# Nanobody variants against a bacterial DNA methyltransferase

The target is a bacterial methylated-DNA--[protein]-cysteine S-methyltransferase.

Target sequence: MKTDTQALTFQQKIYWLVKQIPVGRVATYGQIAALCGWPRHARYVGYALYQVAPNSDIPWHRVVNAQGKISYAPQRQGTDELQRWRLEAEGIIFEAGDRINLRRYQWQPSVIVDELLIATETSAVG

Starting nanobody, numbered sequentially along the chain: EVQLLESGGGEVQPGGSLRLSCAASGFTFDDYLMSWYRQAPGKQREWVSTILDELNTLYAESVKGRFTISRDNAKNTLYLQMSSLRAEDTAVYYCAAEYFSGDSDEDDPDSAEDYWGQGTLVTVKP

Co-folded model of the target and the binder:
């Protein structure tokens, strides 16, 4: 079994991709997983993002669940309030039921982002 | 019938090491995201580590650098190598599995795992 030292790990792809989400836009955990080439691994994306320090330059706050809501988990230790505050500061409006309108706010990444991530993923497929 | 059977728990002194195993049967092991969780007495179950493959592992902050997750797909076995054990690592450790192929739903990070083991007790003496 060989390790490809030039390939990005799933965690590295997640962080790189999340950094591309523009201010005032959101992505879902499943969207990030699919763009990384690992659809149905939204849980892995969530765990990877929960490990990011709250003051990191990785904009973990821009990732929400498929219902447009902030995901509440014990590992977050209250950062769900911080996540909401940061999204509101970026101009995102929460509707009734604490839901973000994904039709309005969901990130639509460029073709170049997709092609770059796909190229790095093909060298990492093992 | 799906089974996840943990073993390797026991009593150990602070600073000691243990290796947990989880033998899986009844499903195609390679198609599952595998995780360890733990539950200390009177506390909620907490996530410890997740593995997709040898290049794609995640760890809770409290165990980084001390625990190593691995899997042997030929033996359908998940492992957790624990070192530098501390009293706060005392818990029942659970193996869990989540299917990653064929399902169209976007899972949230707090979605239920598909299968759980019955647990193995680790006690780190004070």
């Amino acid at each position: 079994m060989k390790t490809d030292t030039q390939a990005l790990t799933f965690q590295q792809k997640i962080y790189w991709l999340v950094k591309q989400i523009p201010v005032g836009r959101v992505a879902t955990y499943g969207q990030i997983a699919a763009l990384c080439g690992w659809p149905r691994h939204a849980r892995y994306v969530g765990y990877a993002l929960y490990q990011v320090a709250p003051n990191s330059d990785i904009p973990w706050h821009r990732v929400v669940n498929a219902q447009g809501k902030i995901s509440y988990a014990p590992q977050r230790q209250g950062t769900d309030e911080l996540q909401r505050w940061r999204l509101e500061a970026e101009g995102i409006i929460f509707e009734a039921g604490d839901r973000i309108n994904l039709r309005r706010y969901q990130w639509q990444p460029s073709v170049i982002v997709d092609e770059l991530l796909i190229a790095t993923e093909t060298s990492a497929v093992g | 019938e799906v089974q996840l059977l943990e073993s390797g728990g026991g009593e150990v002194q602070p600073g000691g090491s243990l290796r947990l195993s989880c033998a899986a049967s009844g499903f195609t092991f390679d198609d599952y995201l595998m995780s360890w969780y733990r539950q200390a007495p009177g506390k909620q179950r907490e996530w410890v580590s997740t593995i997709l493959d040898e290049l794609n592992t995640l760890y809770a902050e409290s165990v980084k650098g001390r625990f190593t997750i691995s899997r042997d797909n030929a033996k359908n076995t998940l492992y957790l190598q624990m070192s530098s054990l501390r009293a706060e690592d005392t818990a029942v450790y659970y193996c869990a599995a989540e299917y990653f192929s064929g399902d169209s739903d976007e899972d949230d990070p707090d979605s239920a795992e598909d299968y759980w083991g019955q647990g193995t007790l680790v006690t780190v003496k004070p």

All structures and binding effects described here are computed, not measured.

## Step 1: L58F

Binder L58, in CDR2, rests against target Q11, Y44, Y47 and A48. The predicted binding call for L58F is a loss relative to the starting design. The variant cannot be placed reliably, but a rigid ring may be too bulky for the space leucine fills.

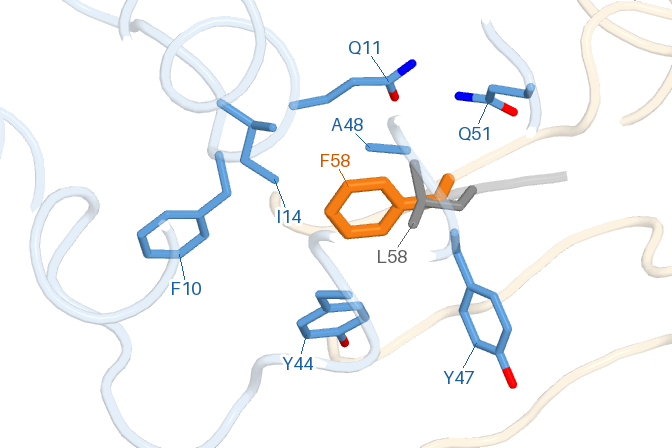
L58F, with the old side chain in gray, the new one in orange and target residues, including Q11, Y44, Y47 and A48, in blue. Each close-up shows one of several predicted models, with close polar atoms joined by dashes; the text goes by what most predictions agree on, which may be fewer bonds.

## Step 2: L58Q

L58Q puts an amide in place of the same leucine, beside target Y44 and Y47. With this change, predicted affinity falls sharply. No dependable pose emerges; a polar group probably suits this largely nonpolar patch poorly.

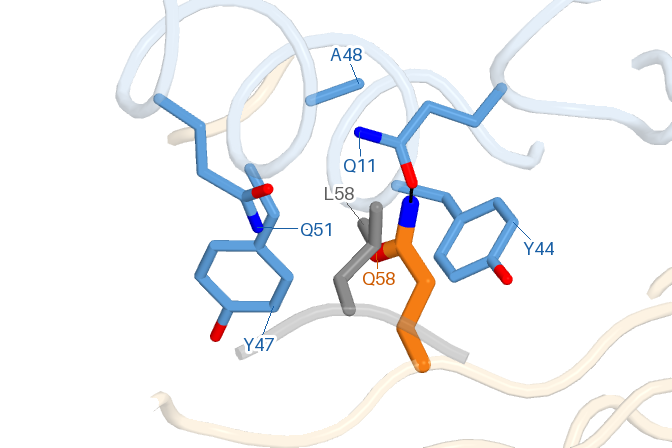
L58Q with target Q11, Y44, Y47, A48 and Q51.

## Step 3: L33R+L52F+Y59N

Binder L33, in CDR1, touches target H41 and Y44. In CDR2, L52 meets target W38, and the Y59 backbone hydrogen-bonds to target Q51. L33R+L52F+Y59N appears to impair modelled binding. The resulting geometry is uncertain, and no single change can be blamed.

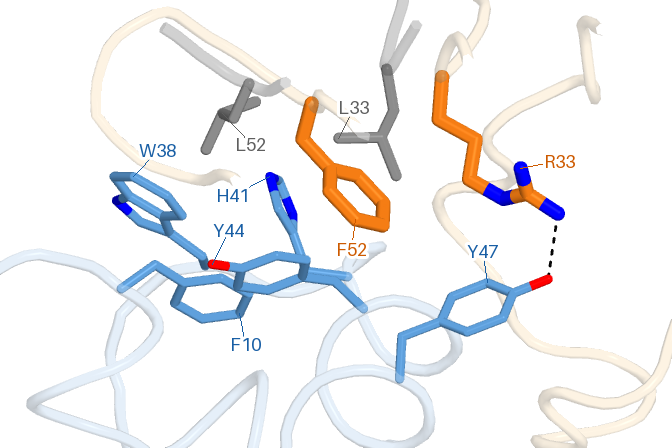
L52F and L33R with target F10, W38, H41, Y44 and Y47.

## Step 4: N56D

Binder N56, in CDR2, hydrogen-bonds to the backbone of target F10 and, through its own backbone, to target Y44. The computed call for N56D is essentially no difference, so the starting design remains the current lead.

Aspartate keeps both bonds and adds others to target Y44 and the backbone of target Q11. The cost of removing water from a charged group may offset these additions.

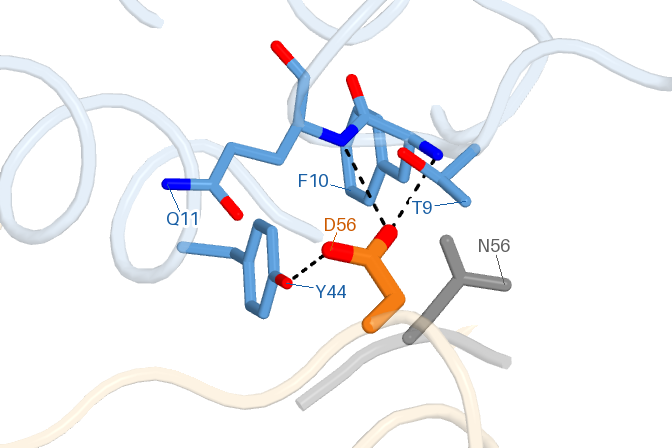
N56D with target T9, F10, Q11 and Y44.

## Step 5: L55V

Binder L55, in CDR2, only grazes target T9. When the binder is modified by L55V, its predicted affinity rises, and the variant becomes the current lead.

Valine makes the same marginal contact, while binder S111, in CDR3, gains a hydrogen bond to target R43. The local contacts do not explain the gain, though a β-branched residue might influence the loop's shape.

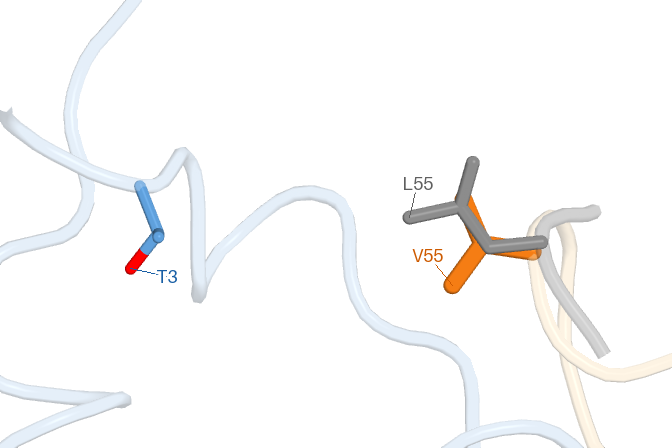
L55V with target T3.

## Step 6: D53E+N56F+L58W

In CDR2, D53 brushes target W38, N56 bonds to target F10 and Y44, and L58 lies against the target helix bearing Y44 and Y47. D53E+N56F+L58W appears to impair predicted binding severely. There is no trustworthy pose to inspect. Crowding at binder position 58 would agree with step 1, but that change is not isolated here.

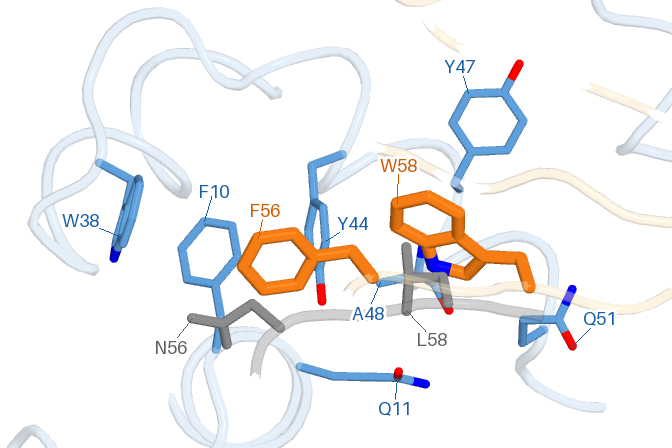
L58W and N56F with target residues including F10, Q11, Y44 and Y47.

## Step 7: D110Q

Binder D110, in CDR3, lightly touches target S71 and A73. The predicted call for D110Q is about even with the current lead, and the change is not kept.

Glutamine settles against target Y72 and A73, and binder D108 gains a hydrogen bond to target N65. Binder E113 no longer packs against target R43, so the gains and the loss may cancel.

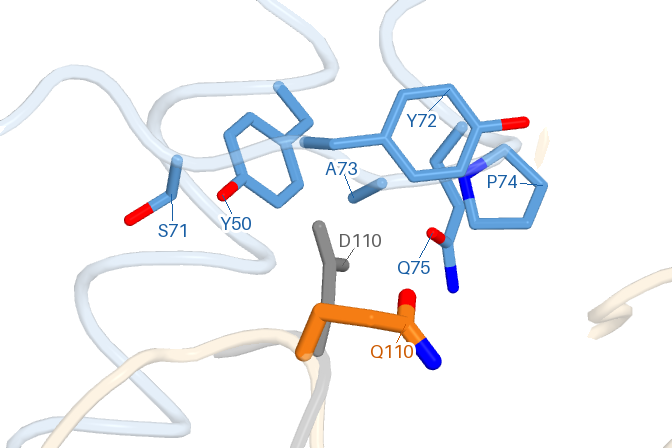
D110Q with target residues including Y50, S71, Y72 and A73.

## Step 8: L33E

In the current lead, L33 of CDR1 leans on target Y44. With L33E, modelled affinity falls.

Glutamate instead contacts and hydrogen-bonds to target H41. Although some contacts form elsewhere, binder N56 and T57 lose their backbone bonds to target Y44, and binder L58 loses its packing with target Y47. A nonpolar residue here likely helps keep CDR2 seated on the target helix.

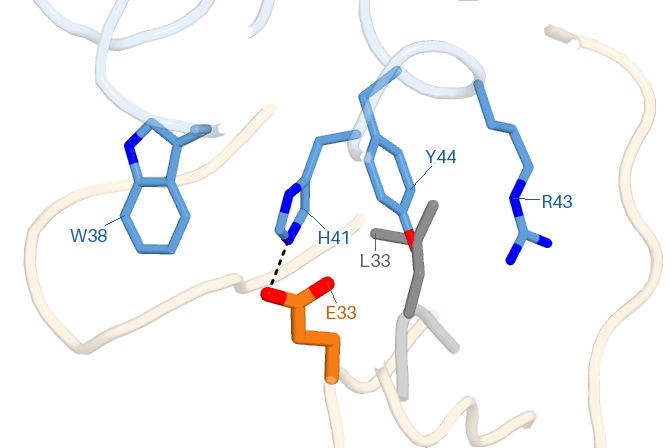
L33E with target W38, H41, R43 and Y44.

## Step 9: D53E+S101R+D107P

Binder D53 in CDR2 and S101 and D107 in CDR3 make glancing contact with target W38, R40 and A42, respectively. D53E+S101R+D107P appears to weaken computed binding. The new pose is unresolved. Arginine could repel target R40, or proline could distort CDR3, but the effects cannot be separated.

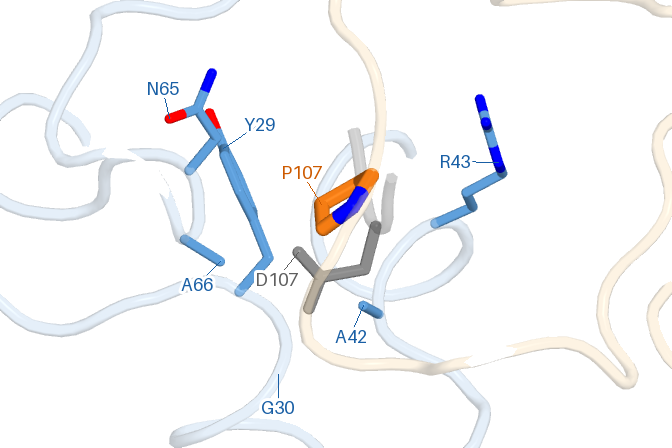
D107P with target residues including Y29, A42, R43 and N65.

## Step 10: S101Y

Binder S101 sits at the edge of the interface, just reaching target R40. The modelled binding call for S101Y is a loss. Tyrosine finds no stable partner on the target, and the contacts offer no clear cause. This part of CDR3 may prefer a small residue.

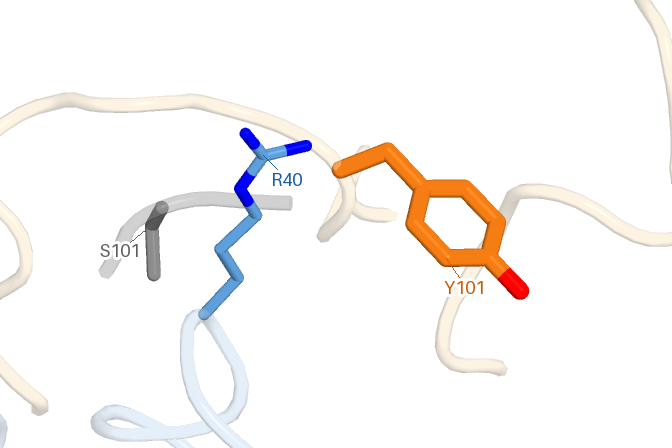
S101Y with target R40, the old binder superposed on the new pose.

## Step 11: V55T

Binder V55, carried from step 5, scarcely meets target T9. With V55T, expected affinity holds roughly steady, and valine stays.

Threonine touches target T9 just as lightly. The bond from binder S111 to target R43 disappears, which argues against it explaining step 5. The β-branched shape shared by valine and threonine may matter more than polarity.

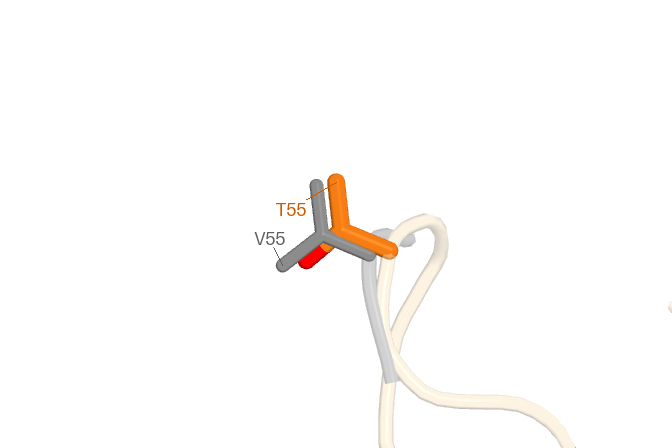
V55T, with no target residue near enough to be drawn.

## Step 12: L58Y

Binder L58 still nestles among target Q11, Y44, Y47 and A48. L58Y appears to reduce predicted binding greatly. No reliable pose results, but tyrosine plausibly combines the excess bulk suspected for phenylalanine with the polarity suspected for glutamine.

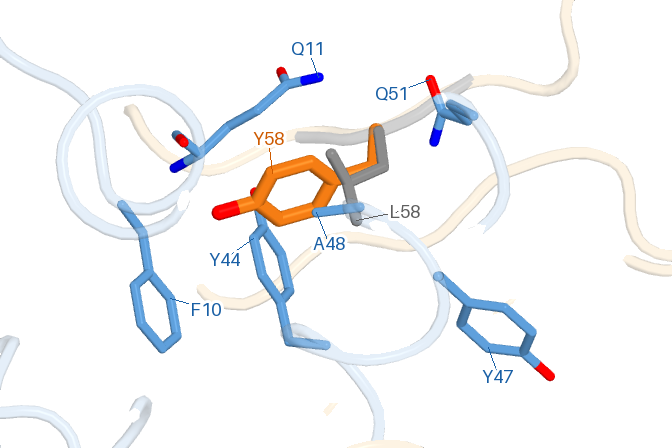
L58Y superposed on the earlier design's pose, with target residues including Q11, Y44, Y47 and A48.

## Step 13: N56F+F100D+P109I

Binder N56 bonds to target F10 and Y44. In CDR3, F100 rests on target H41, while P109 contacts target Y29, G46 and Y50 and bonds through its backbone to target R43. The computed call for N56F+F100D+P109I is a loss.

Binder F56 lies against target Y44 and A48 without the former hydrogen bonds, and D100 only skims target R43 and Y44. Binder I109 extends proline's packing but lacks its backbone bond. Framework Y37 also loses its bond to target Y47. Extra packing seems not to compensate for the lost interactions, though each change's share is unknown.

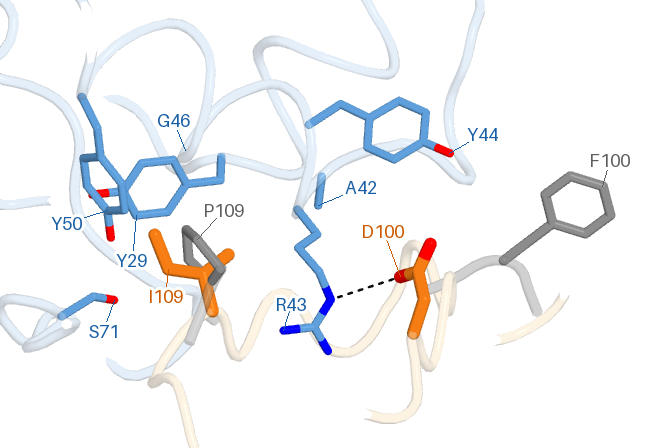
P109I and F100D with target residues including Y29, R43, Y44 and Y50.

## Step 14: E113Q

Binder E113, in CDR3, lies against target R43 and forms a salt bridge with it. With E113Q, predicted affinity rises, and the change joins L55V in the current lead.

Glutamine exchanges the salt bridge for a hydrogen bond to target Y47. Binder T50, L58 and D107 gain packing with target Y47, Q51 and G30, respectively, while binder S111 loses its bond to target R43. Because binder E98 already pairs with that arginine, the charge at position 113 may be dispensable, and a neutral amide easier to bury.

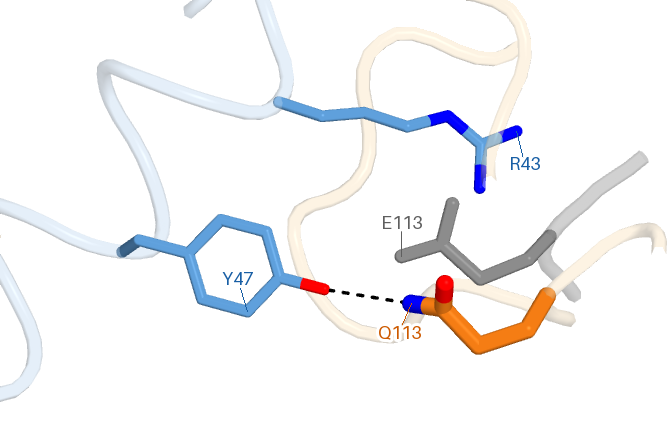
E113Q with target R43 and Y47.

## Step 15: E98D+Y99G+D110Y

In CDR3, E98 forms a salt bridge with target R43 and a hydrogen bond with target Y47. Binder Y99 has no persistent target contact, and D110 only brushes target Y50 and Y72. E98D+Y99G+D110Y appears to improve modelled binding, and all three changes are kept.

Binder D98 preserves the glutamate's interactions, and G99 still lacks a steady partner. Binder Y110 spreads across target Y50, S71, A73 and R76. Framework W47 gains contact with target Y50, while binder D107 loses its packing with target G30. The broad tyrosine contact is a plausible contributor, but the shorter acid or the flexible glycine could also matter.

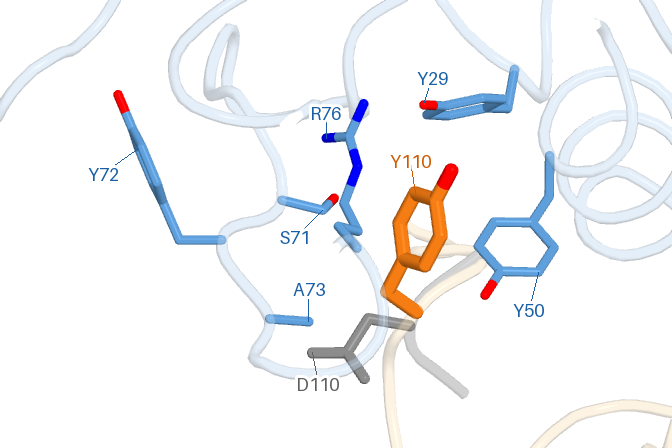
D110Y with target residues including Y50, S71, A73 and R76.

## L55V+E98D+Y99G+D110Y+E113Q

The best design of the series carries the changes from steps 5, 14 and 15. It is predicted to bind far better than the start, and its interface is modelled with moderate confidence.

Final sequence: EVQLLESGGGEVQPGGSLRLSCAASGFTFDDYLMSWYRQAPGKQREWVSTILDEVNTLYAESVKGRFTISRDNAKNTLYLQMSSLRAEDTAVYYCAADGFSGDSDEDDPYSAQDYWGQGTLVTVKP

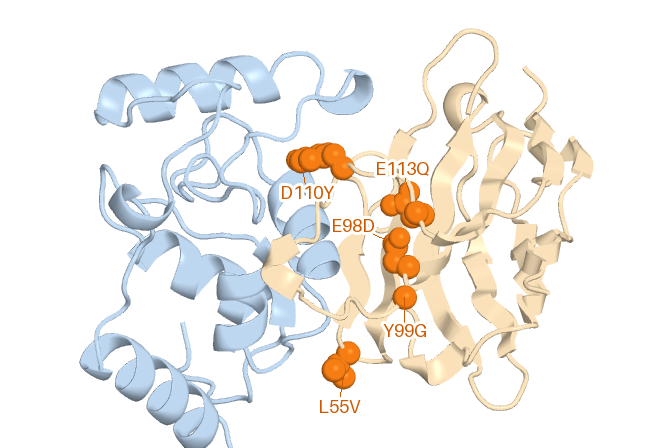
The whole final complex, with the target in pale blue, the binder in pale orange and side chains that differ from the start as orange spheres.

## What the predictions favor

The predictions favor a binder that covers the target helix carrying R43, Y44 and Y47. Binder L33, W47, T50, L52 and L58 supply largely nonpolar packing around the two tyrosines, while Y37 and the CDR2 backbone add hydrogen bonds. Binder position 56 suits a small hydrogen-bonding residue, asparagine or aspartate, facing the backbone of target F10. At binder position 55, valine or threonine is preferred to leucine.

In CDR3, the favored arrangement has an acid at 98 paired with target R43, a neutral amide at 113 bonded to target Y47, and F100 and P109 retained for packing. Tyrosine at 110 and glycine at 99 are supported only in combination with aspartate at 98.

The predictions disfavor aromatic residues or glutamine at binder position 58, glutamate at 33 and tyrosine at 101. Added contacts alone, as with N56D and D110Q, are not enough to raise expected affinity.